# Substitutions in a minibinder against the mRNA interferase ChpB

The target is the mRNA interferase ChpB from Devosia.

Target sequence: MVRKQAPERGDIYHLDLRPSSGREQTGKHYVLILTSRDYNLTHLPYVAPITTVGNASRAGGTYVSLSGAGTSVTGIIQLDQVKAVDLLARNGSKTGESVPATLMDDVLARFSSIFE

Starting binder sequence: RFSELVKRLVKELEIEPEALEVLARNGLTFEHDVDRKEISIRLRGPDLENSGSNMGAVLQAIRDRLAAEGDPEKAALVAALTSFLDMLADIRGR

This is the structural model for those sequences.
């Protein structure tokens, strides 16, 4: 029996975004897990897409660059495109990388401040 | 539609008009794909305004009112709002 790992906050996953609903992009995509492991065990994880086609100067607080994070996955975390996603249904696989804790704290603070 | 529901609940719950304006300015949209059990959240543009408004509190009040009504046609919306609000609590470290 193979034990599946639950996604952990800060993990970077690779998943398929099939044209199955509306305006979703097609092809391979990286996403950042925002929700804790405990949350993800009983709920669909919430993720923020990471795009290589973003413009960080549109920064109103919702775009966060991975530049300087030390990850091999690069791009811009799009906090204005957050999704609750069934990673298994989207062929999600863990990249083995995580966003550093200090950047992750900044990401979460920016996202939560939208709703305060 | 979400905006019509918000307007009704603001009126019924005496939610501050400022909170309604924050929701409208930020263009907050929920899309719930019930068959895929996925929720998409869209915010307006890159210049999101920072506000001291109670957007989270407005969303909580909407969810609570809908849950109390018990309308089966709105059960999926209640579930989506509950999921989103639980996620916000998780992120805040509760």
């Amino acid at each position: 029996m193979v034990r599946k790992q639950a996604p952990e906050r800060g993990d970077i996953y690779h998943l398929d975004l099939r044209p199955s609903s509306g305006r979703e992009q097609t092809g391979k995509h990286y996403v950042l897990i925002l929700t804790s492991r405990d949350y993800n065990l009983t709920h669909l994880p919430y993720v923020a897409p990471i795009t290589t086609v973003g413009n960080a100067s549109r920064a109103g607080g919702t775009y966060v660059s991975l530049s300087g994070a030390g990850t091999s996955v690069t791009g811009i975390i799009q906090l204005d495109q957050v999704k609750a996603v069934d990673l298994l249904a989207r062929n999600g696989s863990k990249t083995g990388e995580s966003v550093p804790a200090t950047l992750m704290d900044d990401v979460l603070a920016r996202f939560s401040s939208i709703f305060e | 539609r979400f905006s019509e529901l918000v307007k009704r609940l603001v009126k019924e719950l005496e939610i501050e008009p400022e909170a309604l304006e924050v929701l409208a300015r930020n263009g907050l949209t929920f899309e719930h794909d019930v068959d895929r059990k996925e929720i998409s959240i869209r915010l307006r543009g890159p210049d999101l305004e920072n506000s001291g408004s109670n957007m989270g509190a407005v969303l909580q009040a909407i969810r609570d009112r809908l849950a109390a009504e018990g309308d089966p046609e709105k059960a999926a919306l209640v579930a989506a709002l509950t999921s989103f609000l639980d996620m916000l609590a998780d992120i805040r470290g509760r």

All structures and binding changes described here are computed predictions, not measurements.

## Step 1: L48P

L48P is predicted to leave the complex about as stable as with the starting design, which serves as the reference until a variant improves on it. Binder Leu48, in a loop, rests against target Thr62 and Ile114. Proline keeps only the Thr62 contact, so the other appears dispensable here.

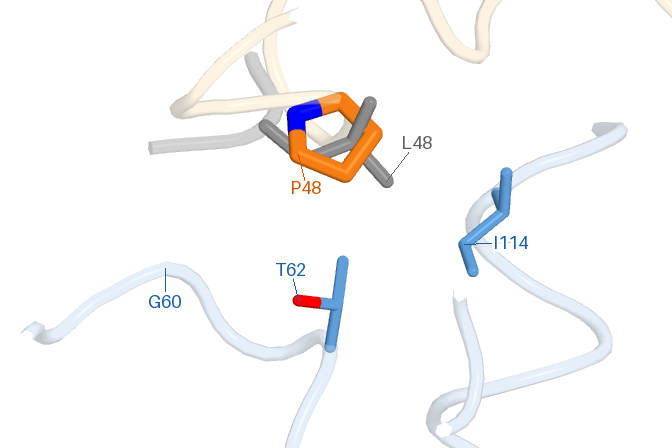
L48P, with the old side chain in gray, the new one in orange, and target Gly60, Thr62 and Ile114 in blue. Only one of the repeated predictions is pictured each time, with dashes for its possible hydrogen bonds; the text follows the consensus of the predictions, so the two can differ.

## Step 2: I39V, M55F, G56L

The predicted effect of I39V, M55F and G56L is neutral, and the reference stays. In binder strand 4, Val39 loses the backbone hydrogen bond to target Ala84. In helix 2, Phe55 still meets target Phe115, while Leu56 trades a backbone bond with that residue for packing, which may offset the losses.

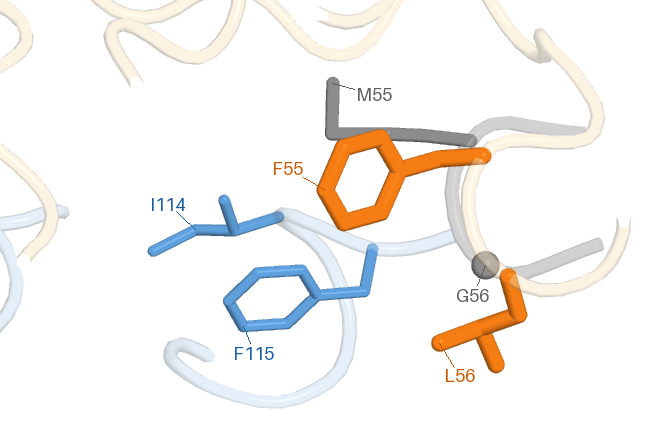
M55F and G56L beside target Ile114 and Phe115.

## Step 3: E38Q, I41T, L88F

E38Q, I41T and L88F are predicted to destabilize the complex and are dropped. Uncharged Gln38 loses the salt bridge to target Arg90, and the smaller, polar Thr41 gives up both target Tyr46 and a backbone bond to target Val82. In helix 3, Phe88 still touches target Phe115. The binder shifts and its Leu43 leaves target Ile114, suggesting a loosened strand 4.

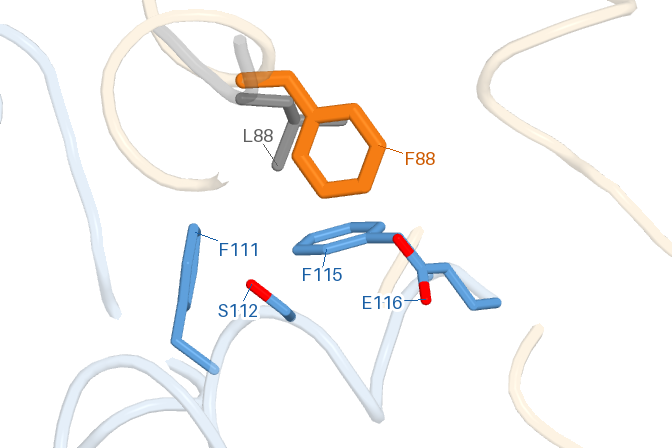
L88F with target Phe111, Ser112, Phe115 and Glu116.

## Step 4: S51N

S51N makes no appreciable difference to predicted stability and is not kept. Binder loop residue Ser51 only grazes target Glu116, and asparagine finds no lasting partner, so little seems to be at stake.

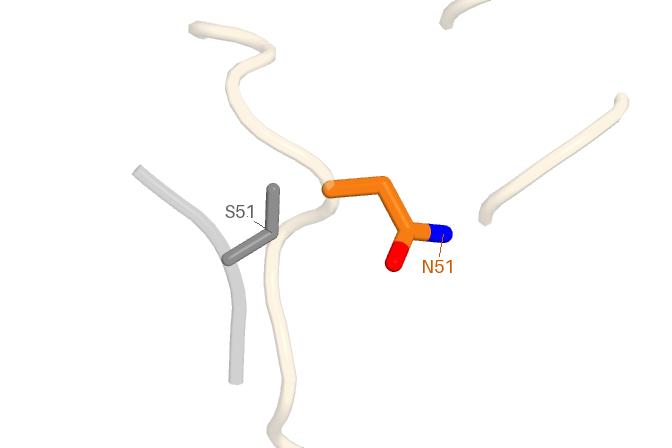
S51N, with no target residue near enough to show.

## Step 5: I39T, D86F, M87Y

For I39T, D86F and M87Y, the predicted effect is strongly negative, and the reference stands. The variant cannot be placed reliably on the target. In the reference, binder Ile39 pairs with target Ala84, binder Asp86 is peripheral, and Met87 nestles among target Thr35, Tyr39, Tyr46 and Phe111. A hydroxyl may suit this largely aromatic pocket poorly, but no substitution is isolated.

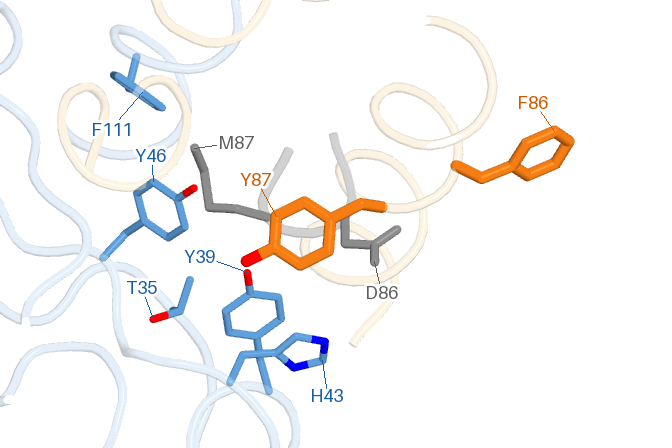
D86F and M87Y, overlaid on the reference pose, with target Tyr39, His43, Tyr46 and Phe111.

## Step 6: L43V, M55T, S83W

Together, L43V, M55T and S83W are predicted to destabilize the complex and are discarded. With no dependable pose, only the old contacts offer clues. Shorter side chains at binder positions 43 and 55 may cover target Ile114 and Phe115 less well, and tryptophan removes a serine that hydrogen-bonds to target Tyr39 and Tyr46.

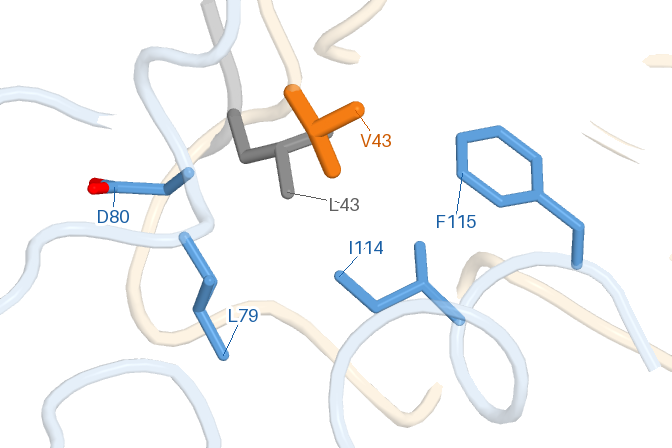
L43V with target Leu79, Asp80, Ile114 and Phe115.

## Step 7: E38H, I41F, I91E

E38H, I41F and I91E are predicted to destabilize the complex greatly and are not adopted. The binding geometry is uncertain. Glu91 puts a charge where isoleucine lay against hydrophobic target Leu108 and Phe111, a plausible penalty. Losing the acid at binder position 38 and enlarging position 41 could also disturb strand 4.

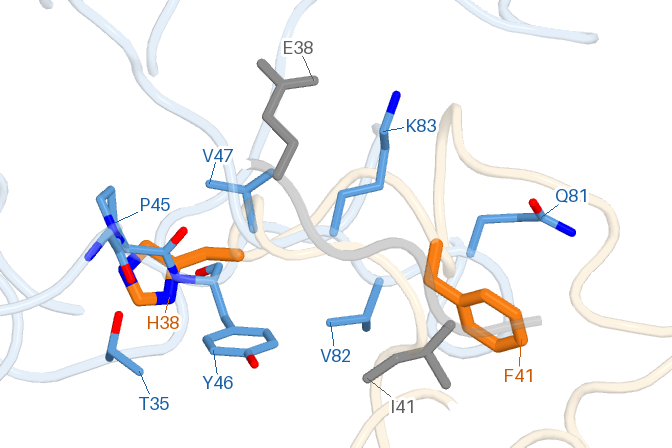
E38H and I41F, overlaid on the reference pose, near target Tyr46, Val82 and Lys83.

## Step 8: E38R, D86G, I91M

The predicted effect of E38R, D86G and I91M is negative, leaving the reference unchanged. Met91 keeps target Leu108 and Phe111 and adds Leu34, but Arg38 forfeits the salt bridge to target Arg90, and Gly86 may weaken helix 3. As the binder shifts, its Leu43 loses target Ile114 and the backbone bond to target Asp80, and its Ser83 loses the bond to target Tyr46.

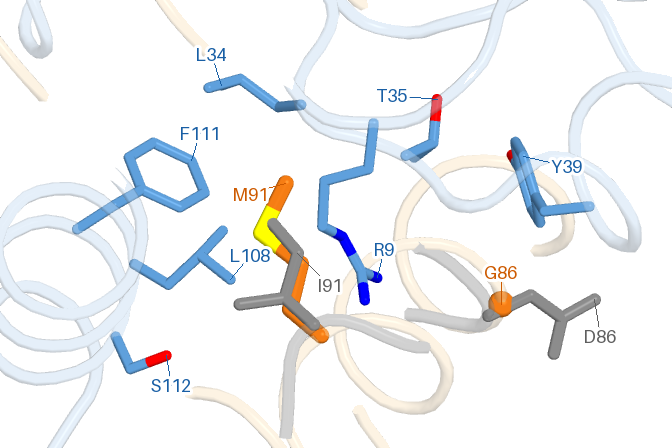
I91M and D86G with target Leu34, Tyr39, Leu108 and Phe111.

## Step 9: M55Y

M55Y alone is predicted to destabilize the complex and is set aside. Methionine lies against target Phe115, whereas tyrosine merely brushes target Ile114. Phenylalanine keeps the Phe115 contact in step 2, so the hydroxyl may be the difficulty, although other substitutions complicate that comparison.

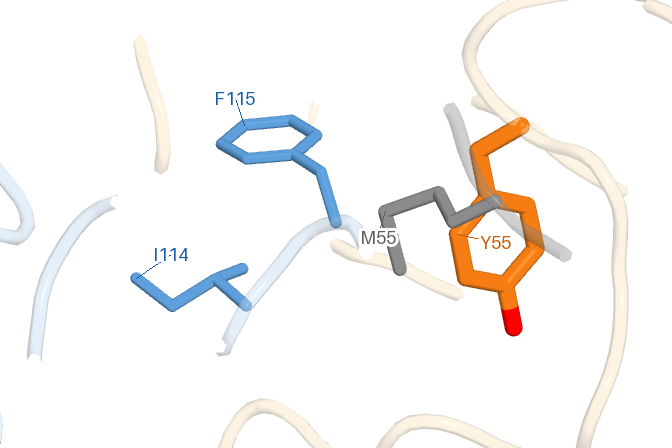
M55Y beside target Ile114 and Phe115.

## Step 10: N50L, F84I, D90W

N50L, F84I and D90W have a large negative predicted effect and are dropped. No trustworthy pose emerges. In the reference, binder Asp90 forms a salt bridge with target Arg9 and hydrogen bonds with target Ser36, a network tryptophan is unlikely to reproduce. F84I also removes a ring that meets target Phe115, while binder Asn50 has little contact to lose.

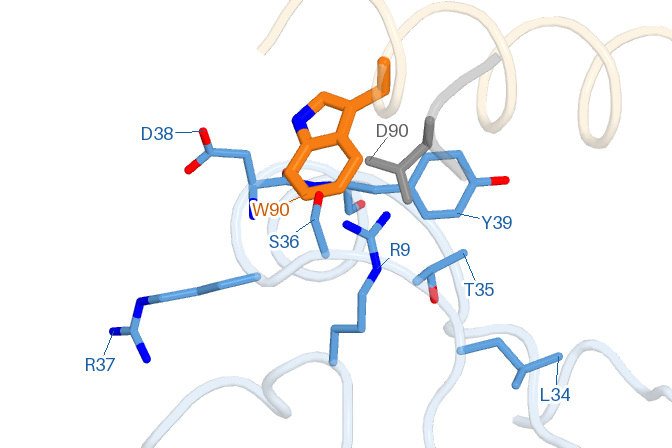
D90W, overlaid on the reference pose, with target Arg9, Ser36 and Tyr39.

## Step 11: L43D, D47S, R92Y

L43D, D47S and R92Y are predicted to destabilize the complex, so the reference holds. Asp43 sits against the like-charged target Asp80, losing the backbone bond to it and the contact with target Ile114. Tyr92 exchanges a salt bridge with target Glu116 for packing and a hydrogen bond at target Ser112. Either change could be responsible, while binder position 47 stays out of contact.

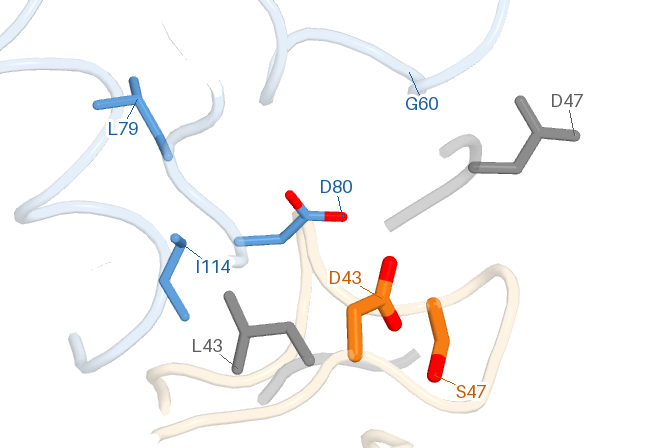
L43D and D47S with target Gly60, Leu79, Asp80 and Ile114.

## Step 12: K37M

The predicted effect of K37M is negligible, and it is not carried forward. Binder Lys37, in strand 4, only skims target Leu44, and methionine makes no persistent contact despite being more hydrophobic.

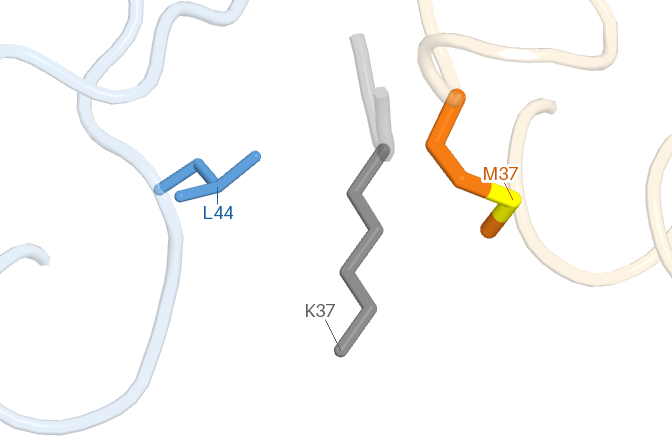
K37M near target Leu44.

## Step 13: E38Y, S83L, F84R

E38Y, S83L and F84R are predicted to destabilize the complex severely and are discarded. The variant's placement is unresolved. Arg84 would bring a charge to the site against target Phe115, Leu83 lacks a hydroxyl for the target tyrosines, and Tyr38 cannot form a salt bridge. Any of these may contribute.

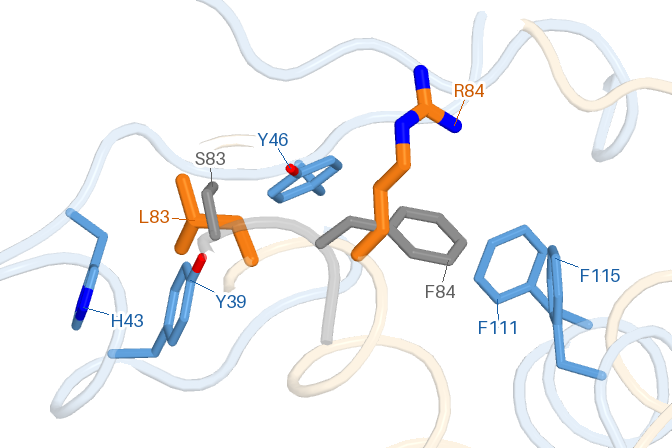
S83L and F84R, overlaid on the reference pose, with target Tyr39, Tyr46 and Phe115.

## Step 14: S83I, F84E, L88W

With S83I, F84E and L88W, the predicted effect is strongly negative, and the reference is retained. Again no reliable pose is found. Binder Phe84 and Leu88 both adjoin target Phe115, where charge or extra bulk may fit badly. Either charge at position 84 accompanies a large loss, though both variants also replace binder Ser83.

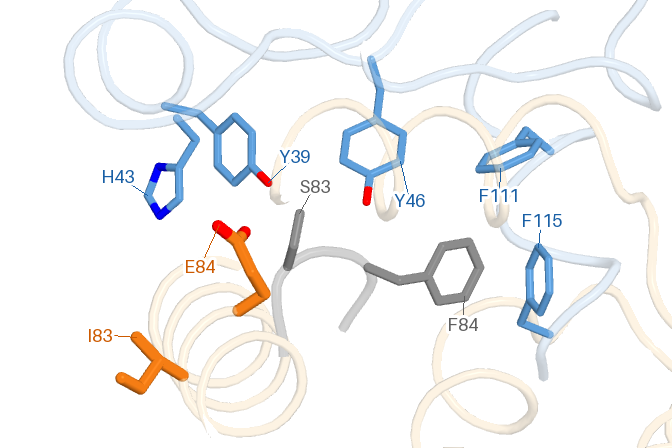
S83I and F84E, overlaid on the reference pose, with target Tyr39, Tyr46 and Phe115.

## Step 15: D33Y, R36N, S83W

D33Y, R36N and S83W are predicted to destabilize the complex and are not kept. Asn36 removes a positive charge near target Arg18, and Tyr33 just reaches target Ser20. Trp83 leans on target His43 and Leu44 and keeps the backbone bond to target Tyr39, but serine's side-chain bonds to target Tyr39 and Tyr46 vanish. Binder Arg92 also loses its salt bridge, and these polar losses may outweigh the added packing.

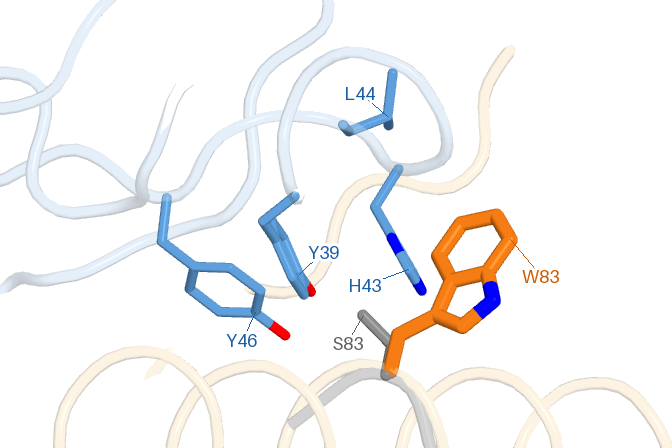
S83W with target Tyr39, His43, Leu44 and Tyr46.

## Step 16: M87F

M87F is predicted to stabilize the complex greatly, and this variant becomes the reference. Phe87 retains methionine's contacts with target Thr35, Tyr39, Tyr46 and Phe111 and also reaches Leu34. A rigid, nonpolar ring probably fills this aromatic pocket more completely, without the hydroxyl present in step 5.

Elsewhere, binder Ser53 gains a hydrogen bond to the backbone of target Ile114, and binder Leu59 and Phe84 now meet target Phe115 and Phe111, respectively. Binder Asp90 loses its backbone bond to target Arg9, and binder Ile91 its contact with target Phe111.

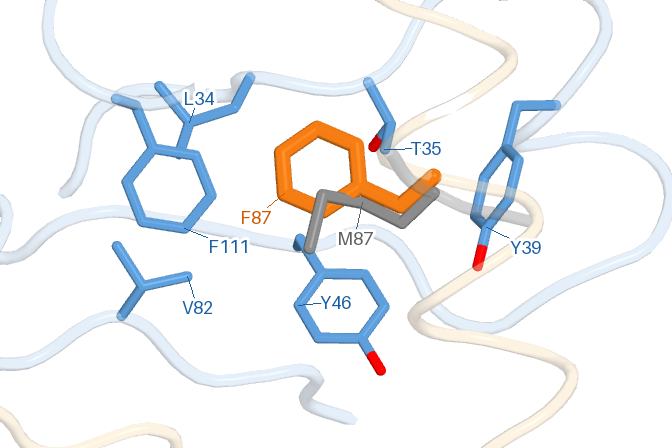
M87F among target Leu34, Thr35, Tyr39, Tyr46 and Phe111.

## Step 17: E16R, E18N, R65E

The predicted effect of E16R, E18N and R65E is positive, and they join M87F in the reference. None of these positions, in strand 1, a loop and helix 2, holds a target contact before or after, so direct contacts do not explain the gain.

The effect may be indirect. Binder Glu38 gains a salt bridge to target Lys83, binder Arg42 meets target Gln81, and binder Asn54 forms a backbone bond with target Glu116. Meanwhile, binder Leu48 and Met55 lose packing against target Ile114, and Leu48 also leaves target Thr62.

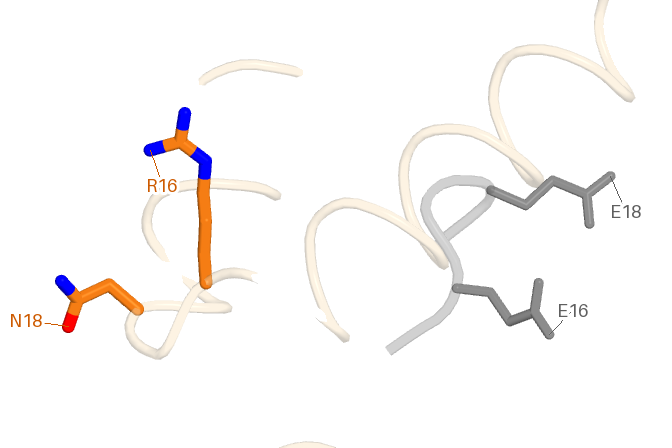
E16R and E18N, with the earlier binder overlaid on the variant's pose and no target residue within range.

## Step 18: L48P

In this background, L48P is predicted to destabilize the complex sharply, and leucine stays. Proline itself loses only a faint contact with target Ile114. However, binder Lys37 and Glu38 lose salt bridges to target Asp86 and Lys83, and binder Glu49 leaves target Gly60. New contacts from binder Asp86 and Arg94 to target His43 and Arg9 apparently do not compensate. The same substitution is neutral in step 1, so the loop may now need a conformation that proline restricts.

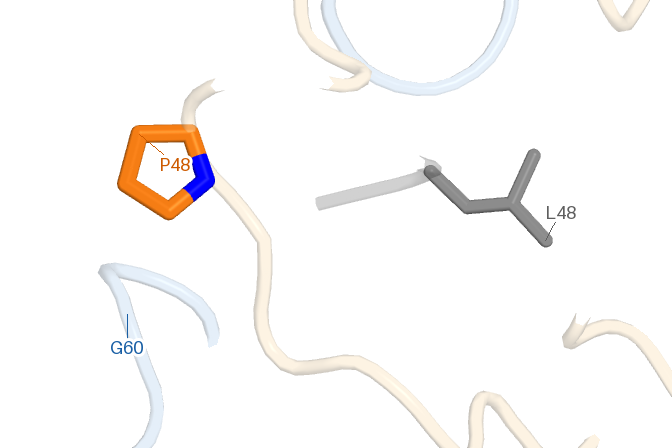
L48P near target Gly60, with the earlier binder overlaid on the variant's pose.

## Step 19: L23T, K37N, N54K

L23T, K37N and N54K are predicted to stabilize the complex and are carried forward. Asn37 replaces a salt bridge to target Asp86 with a hydrogen bond and packs against target Leu44. Lys54 keeps the backbone bond to target Glu116, and Thr23, in strand 2, makes no lasting contact. Binder Glu38, Leu43 and Leu48 gain packing against target Val85, Phe115 and Thr62, respectively, while the bridge to target Lys83 is lost. Strand 4 may sit more snugly, but no single substitution can be credited.

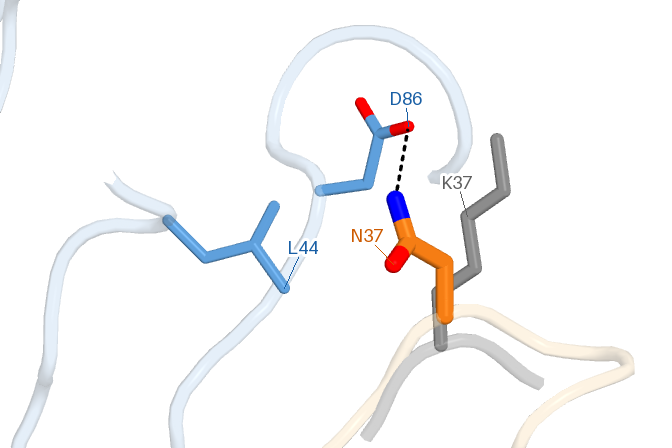
K37N with target Leu44 and Asp86.

## The resulting design

The best design carries E16R, E18N, L23T, K37N, N54K, R65E and M87F. Its interface is modelled with confidence, and the complex is predicted to be far more stable than at the start.

Final binder sequence: RFSELVKRLVKELEIRPNALEVTARNGLTFEHDVDRNEISIRLRGPDLENSGSKMGAVLQAIRDELAAEGDPEKAALVAALTSFLDFLADIRGR

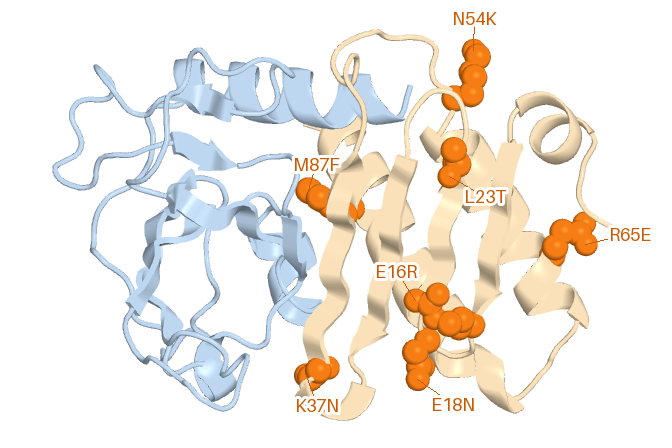
The whole complex, with the target in pale blue, the binder in pale orange and the substituted side chains as orange spheres.

## What the predictions favor against ChpB

The predictions favor nonpolar side chains over the target's aromatic surface. The clearest case is phenylalanine at binder position 87, among target Leu34, Thr35, Tyr39, Tyr46 and Phe111. Binder Met55, Leu59, Phe84 and Leu88 surround target Phe115, Leu43 covers target Ile114, and Ile91 covers target Leu108.

Around this core, they favor backbone pairing of binder Ile39, Ile41 and Leu43 with target Ala84, Val82 and Asp80, and of binder residues 52 to 56 with the target's C-terminal end. Preferred polar partners are a small hydroxyl at position 83 for target Tyr46, acids at 38 and 90 for target Arg90 and Arg9, and possibly asparagine at 37 for target Asp86.

They disfavor tyrosine at binder position 55 and, depending on background, proline at 48. Less certainly, because the evidence comes from combined substitutions, they disfavor charges at 43, 84 and 91, bulky residues at 83, tyrosine at 87, and replacement of binder Glu38, Ile41 or Asp90.